Designing a nanobody against an actinomycete glutaredoxin

The site on this glutaredoxin posed a mixed chemical problem: a nanobody had to cover nonpolar side chains on a helix and a neighbouring strand while accommodating the charged and polar groups among them. Every structure and every effect on binding described here came from computation, with none measured by experiment.

Target sequence: MPMTQPTHRRQVELLTRDGCAICLRVHAQLAELAGELDFDLVSTDVDVAASAGNAQLRAEFGDRLPVILLDGREHSYWEVDEPRLRADLAS

Starting nanobody: EVQLVESGGGLVQPGGSLTLSCAASGSIFSINFMAWYRQAPGKKRELVAGITSSGYTLYMDSVKGRFTISRDNAKNSVYLQMNSLRAEDTAVYYCAADVLRDRDSVKYYVYWGQGTLVTVSS

Co-folded model of the target and the binder:
Amino acid sequence: MPMTQPTHRRQVELLTRDGCAICLRVHAQLAELAGELDFDLVSTDVDVAASAGNAQLRAEFGDRLPVILLDGREHSYWEVDEPRLRADLAS
Amino acid sequence: EVQLVESGGGLVQPGGSLTLSCAASGSIFSINFMAWYRQAPGKKRELVAGITSSGYTLYMDSVKGRFTISRDNAKNSVYLQMNSLRAEDTAVYYCAADVLRDRDSVKYYVYWGQGTLVTVSS
Repeated sequence: MPMTQPTHRRQVELLTRDGCAICLRVHAQLAELAGELDFDLVSTDVDVAASAGNAQLRAEFGDRLPVILLDGREHSYWEVDEPRLRADLAS
Repeated sequence: EVQLVESGGGLVQPGGSLTLSCAASGSIFSINFMAWYRQAPGKKRELVAGITSSGYTLYMDSVKGRFTISRDNAKNSVYLQMNSLRAEDTAVYYCAADVLRDRDSVKYYVYWGQGTLVTVSS
């Protein structure tokens, strides 16, 4: 996968916390899928967001990380729902 | 702008060793996750090993005990020591980093290197 500036792609966002082993596995799975399914992968550490003035992510999601958002809406948590993600990105 | 530059790939005999290096530079406030992926011809890209800023590591099963990932946070660099190499380790190896570009952002973006070829000749 070449490093390029993406334009006009769908975005998958992973909500994470440092020291979270499941978050790492989900991150890696999503990174592999991003090359195949042509979406941008972004992650947000909920503790970093809280320190920057947005504690709502930690309050909403902090007890069930990792959380996967598609275009800003919760898609799954703890694991990637790969069949559904593929279907949703194809539409 | 963030750039990852890999080095250390090459041709090696089965049972041999190589060390891959990757340095991240540019507009970097912090890096959370760094990793090595590989892609062999005709196969999908797969995670080989990853490491967090706190030092937690993850390895794919087929490389456990043979490969070691490490990082130097002061240099924004990640390394992969590959020992006991096998023909099936032949692939282009890619460095990836999950980068927070500035203090005012809360989002880490994944950046990739261009890849370095490892060939294990048998």

Residues were numbered sequentially along each chain, without an antibody numbering scheme. In the starting model, the binder's CDR1 and CDR2 loops and part of its framework faced the target helix spanning A21 to E32, while CDR3 lay along the target strand around S43. Each design was made by substitution in the working design, the best nanobody so far, and compared with it.

1. L58F+K107R+Y108F. Binder L58 rested on target L24 and R25, binder K107 formed a salt bridge with target E13, and binder Y108 shared a backbone hydrogen bond with target S43. The set was expected to hurt greatly. Those contacts survived and R107 added a hydrogen bond to target Q11, but the framework lost contacts with target A31 and E32, suggesting a shifted fit.

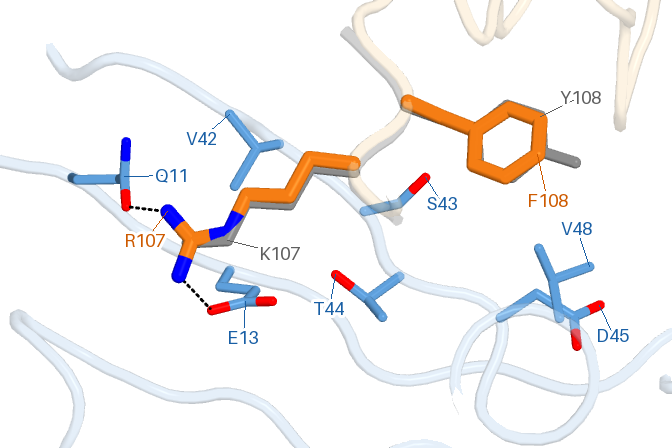
K107R+Y108F near target Q11, E13 and S43, with old side chains gray, new ones orange and target residues blue. Only one of the repeated predictions is pictured each time, with dashes for its possible hydrogen bonds; a bond that most other predictions lack is treated as absent in the text.

2. F33T+V106T. Binder F33 lay against target L24 and H27, and binder V106 against target A49. Predicted binding was essentially unchanged. T106, similar in shape to valine, kept its partner, whereas T33 only grazed target L24. A new hydrogen bond from binder T52 to target D18 may have offset the contacts lost here and in the framework.

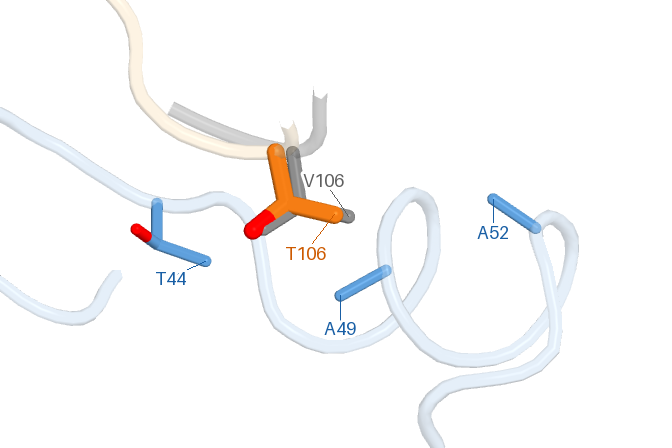
V106T beside target T44, A49 and A52.

3. S54G+V110Y+Y111F. Binder S54 brushed target D18, binder V110 touched target L41, and binder Y111 had no steady partner. The design was expected to bind about equally well. Y110 reached target H27 and A31 and made a backbone hydrogen bond with target L41, while G54 lost contact. The added contacts brought no net gain.

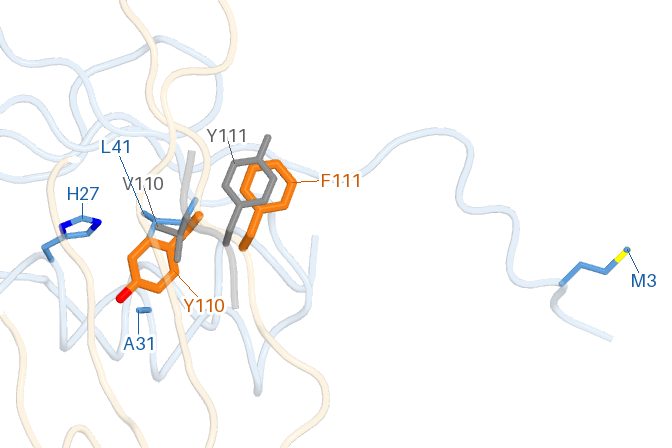
V110Y+Y111F with target H27, A31 and L41.

4. F33L+D98G+Y108P. Binder F33 and D98 both touched target H27, while binder D98 and Y108 hydrogen-bonded to target S43. This was expected to be a much weaker binder, and it could not be placed reliably. Proline lacks a backbone NH and glycine adds flexibility, so disrupted strand pairing was a plausible cause.

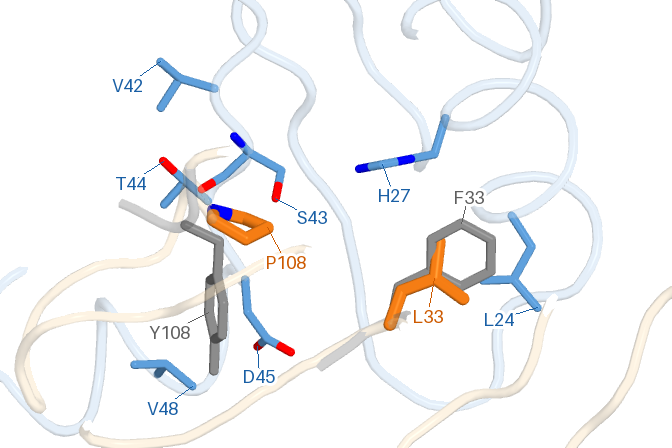
Y108P+F33L, laid onto the working design's pose, near target L24, H27 and S43.

5. D98E+Y111F. Binder D98 leaned on target H27 and hydrogen-bonded to target S43; binder Y111 made no lasting contact. The pair was expected to hurt. E98 kept both partners and added a hydrogen bond to target H27, but binder Y37 left target A31. Fitting the longer side chain may have nudged the framework away.

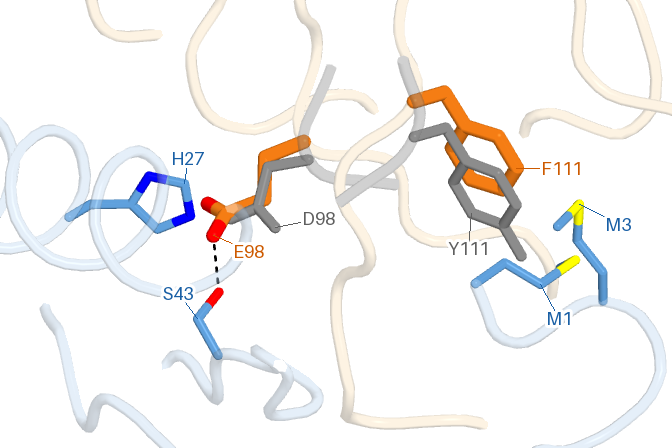
D98E+Y111F with target H27 and S43.

6. S54R+Y108D. Binder S54 lightly touched target D18, and the backbone of binder Y108 paired with target S43. Much weaker binding was predicted, with no dependable arrangement of the complex. An aspartate near target D45 might have been repelled, although the bulky arginine could also have been responsible.

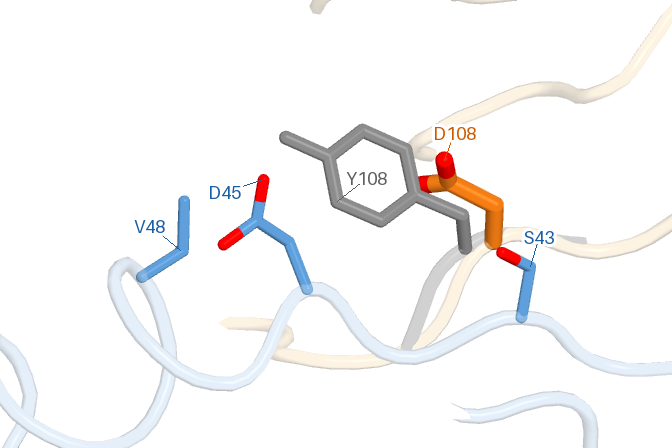
Y108D near target S43, D45 and V48.

7. L58A+Y108T. Binder L58 covered target L24 and R25, while binder Y108 bonded to the target strand. These substitutions were expected to hurt badly, and the binding geometry was uncertain. Shrinking both side chains perhaps left too little surface against the helix and strand together.

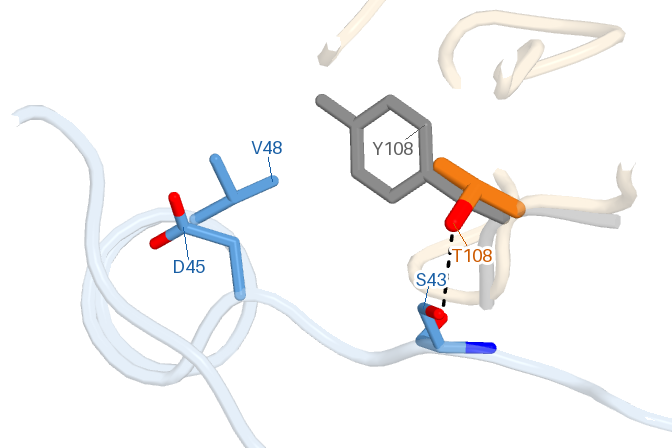
Y108T near target S43, D45 and V48.

8. L58V+D98Y. Binder L58 met target L24 and R25, and binder D98 met target H27 and S43. A far weaker binder was expected. V58 kept its partners, while Y98 pressed against target H27, L41 and S43 without the old hydrogen bond. The framework also let go of target E32. The extra packing seemingly could not replace these losses.

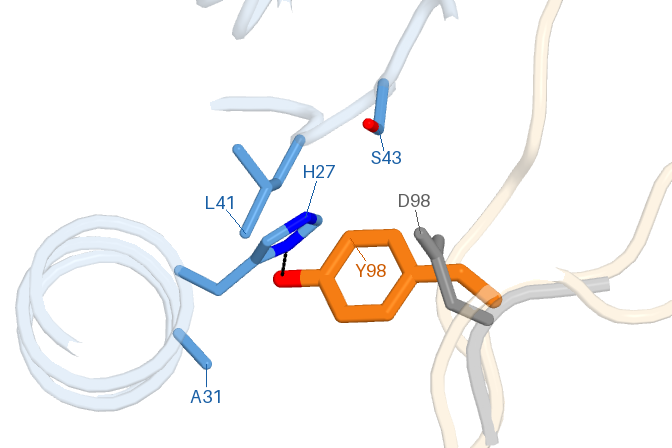
D98Y among target H27, A31, L41 and S43.

9. S54Y+Y108K. Binder S54 sat just within reach of target D18, and binder Y108 paired with target S43. The expected loss of binding was large. No trustworthy placement emerged, so contacts could not show which substitution mattered.

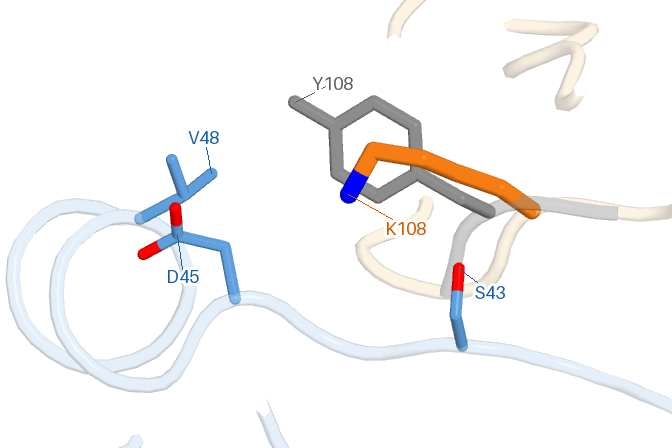
Y108K near target S43, D45 and V48.

10. D98N+Y108Q+V110I. Binder D98 and Y108 bonded to target S43, and binder V110 rested on target L41. Little change in binding was expected. N98 kept its bond and added one to target H27, Q108 preserved the backbone pairing, and I110 made only glancing contacts. An aromatic ring at binder position 108 thus appeared dispensable here, as did the charge at 98.

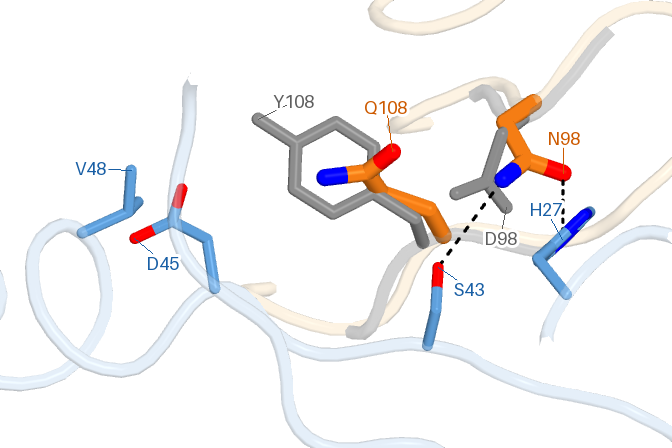
D98N+Y108Q with target H27, S43 and D45.

11. F33M+L58N. Binder F33 and L58 shared target L24 and touched target H27 and R25, respectively. The pair was expected to hurt severely. M33 retained both partners, but N58 lost target R25. A flexible chain and a short amide probably covered the helix less well than a ring and a leucine.

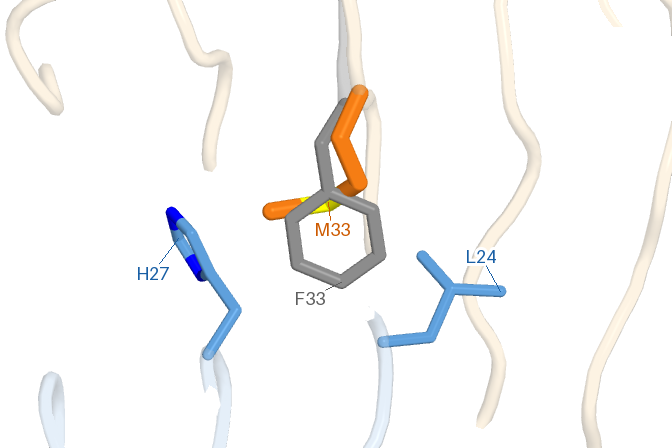
F33M beside target L24 and H27.

12. S54P+L100V+Y109W. Binder S54 skimmed target D18, binder L100 had no regular partner, and binder Y109 lay on target V42. This design was expected to bind far more weakly, and its position on the target was unresolved. Proline could have distorted CDR2, or tryptophan could have crowded the strand.

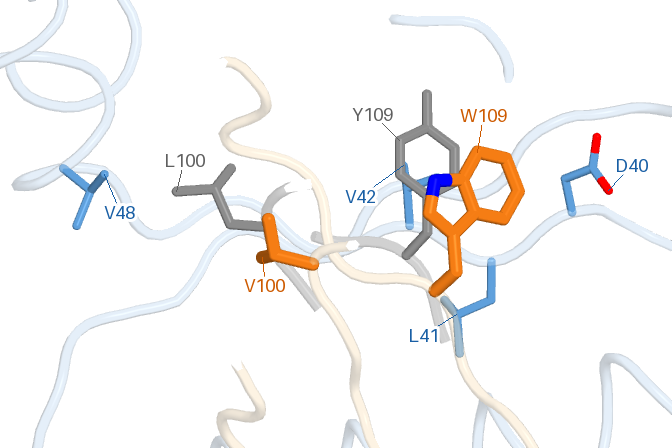
Y109W+L100V with target L41, V42 and V48.

13. Y56W+D98H+V110I. Binder Y56 contacted target A21 and L24, binder D98 target H27 and S43, and binder V110 target L41. Weaker binding was expected. W56 and I110 made only faint contacts, and H98 hydrogen-bonded to target H27 in place of S43. The larger side chains apparently fitted less closely. The starting nanobody remained the working design.

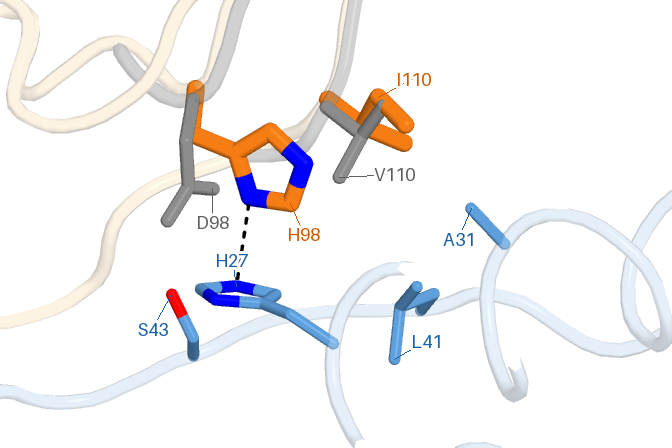
D98H+V110I with target H27, L41 and S43.

14. L58Y+Y108F+V110L. Binder L58 lay over target L24 and R25, binder Y108 paired with target S43, and binder V110 touched target L41. The combination was expected to help and became the working design. Y58 rested on target R25, F108 kept the backbone bond, and L110 met target H27. Binder T52 and Y56 gained hydrogen bonds to target D18 and the target A21 backbone, respectively, so better seating of CDR2 may have contributed. The framework lost contacts with target A31 and E32, which suggested that similar losses could not alone explain design 1.

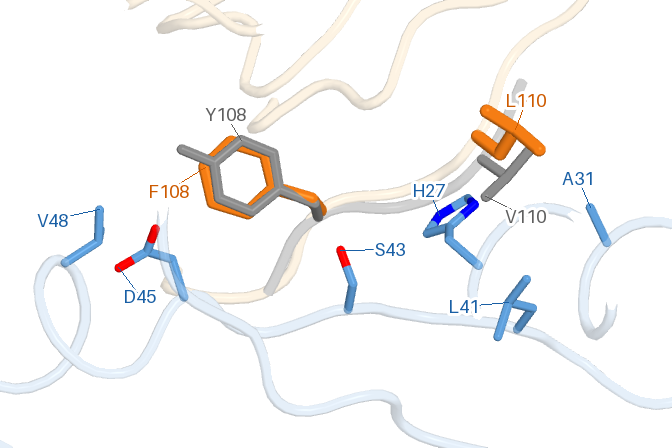
Y108F+V110L with target H27, L41 and S43.

15. S54R+L110Q. Binder S54 now hydrogen-bonded to target D18, and binder L110 leaned on target H27. This was expected to be a much weaker binder. R54 formed a salt bridge with target D18, but Q110 scarcely reached the target and binder Y56 lost its hold on target A21. The new charge pair probably could not repay the poorer fit.

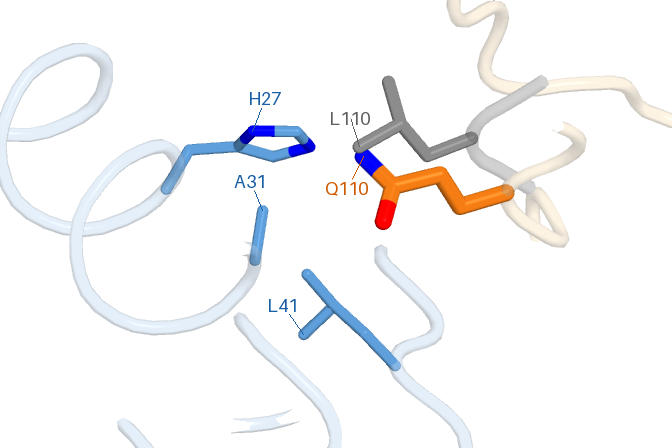
L110Q near target H27, A31 and L41.

16. Y58E+S105T. Binder Y58 lay against target R25, while binder S105 had no steady contact. A stronger binder was expected, and both substitutions entered the working design. E58 formed a salt bridge with target R25 and touched target L24, and binder F108 settled against target S43. Since T105 still lacked a partner, glutamate was the likelier contributor, offering methylene groups to the leucine and a negative charge to the arginine.

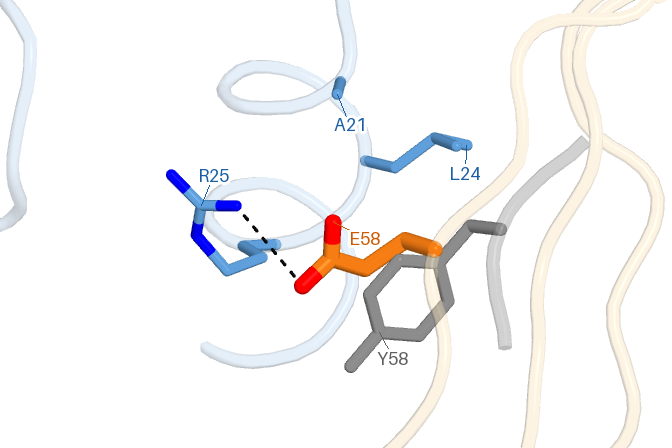
Y58E beside target A21, L24 and R25.

17. E58Y+V99I+K107R. Binder E58 and K107 formed salt bridges with target R25 and E13, respectively; binder V99 had no stable partner. The set was expected to hurt. Y58 gave up the salt bridge and target L24, while R107 kept target E13 and added target Q11 and V42. This fitted a useful role for the glutamate without isolating it.

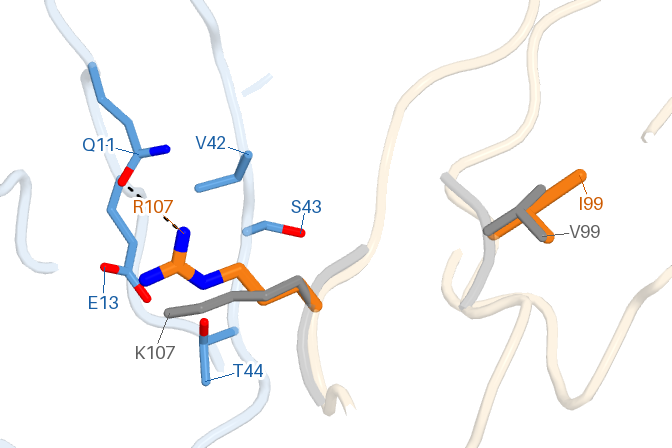
K107R+V99I with target Q11, E13 and V42.

18. N32D+K107R. Binder N32 grazed target T16 and S43, and binder K107 paired with target E13. Binding was expected to weaken. R107 again reached target Q11 and V42, but binder D32 had no steady contact, and the unchanged binder E58 lost target L24 and R25. The substitutions may have tilted the nanobody, breaking a salt bridge elsewhere in the interface.

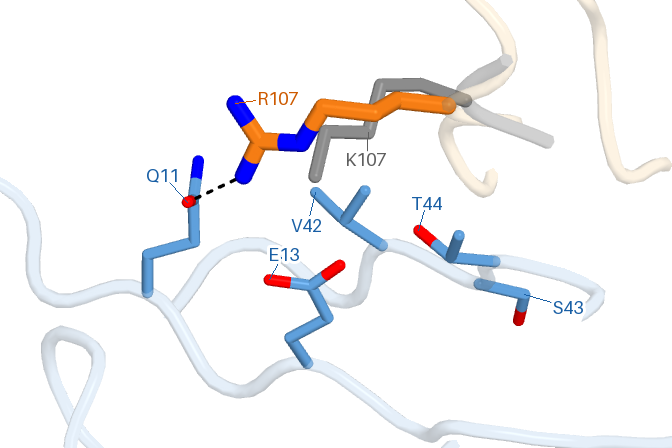
K107R near target Q11, E13 and V42.

Design 16 was the best overall. It carried L58E+S105T+Y108F+V110L relative to the start and was expected to be a much stronger binder, with a confidently modelled interface.

Final nanobody: EVQLVESGGGLVQPGGSLTLSCAASGSIFSINFMAWYRQAPGKKRELVAGITSSGYTEYMDSVKGRFTISRDNAKNSVYLQMNSLRAEDTAVYYCAADVLRDRDTVKFYLYWGQGTLVTVSS

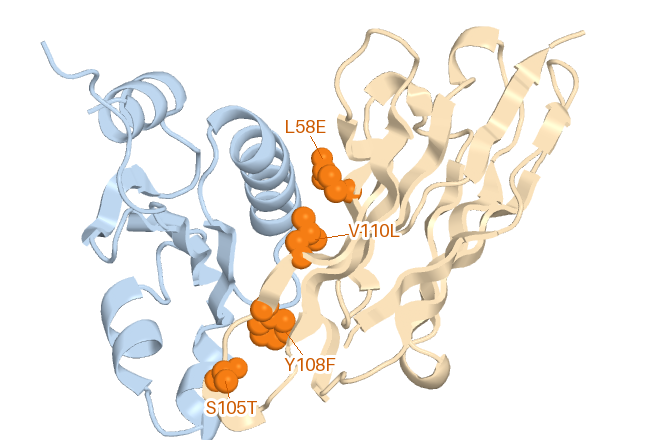
The whole final complex, with the target pale blue, the binder pale orange and side chains that differ from the start as orange spheres.

The predictions favored a binder that covered the target's helix, paired with its strand and matched the surrounding charges. On the helix, this meant glutamate at binder position 58 against target L24 and R25, and leucine at binder position 110 against target H27. Binder F33 covered target L24 and H27, though threonine was tolerated in one combination. Along the strand, binder F108 kept the backbone bond to target S43, a short aspartate or asparagine at binder position 98 bonded to the same residue, and binder V106 and Y109 supplied packing. At the edges, the small hydroxyl-bearing binder residues T52, S53 and S54 engaged target D18, while binder K44 and K107 paired with target E32 and E13.

The predictions disfavored designs with larger residues at binder position 98, bulky residues or proline at 54, arginine at 107, or proline, aspartate, threonine or lysine at 108. Each came with other substitutions, so these were grounds for caution without proof of individual blame. Added contacts were a poor guide unless the rest of the interface was weighed with them.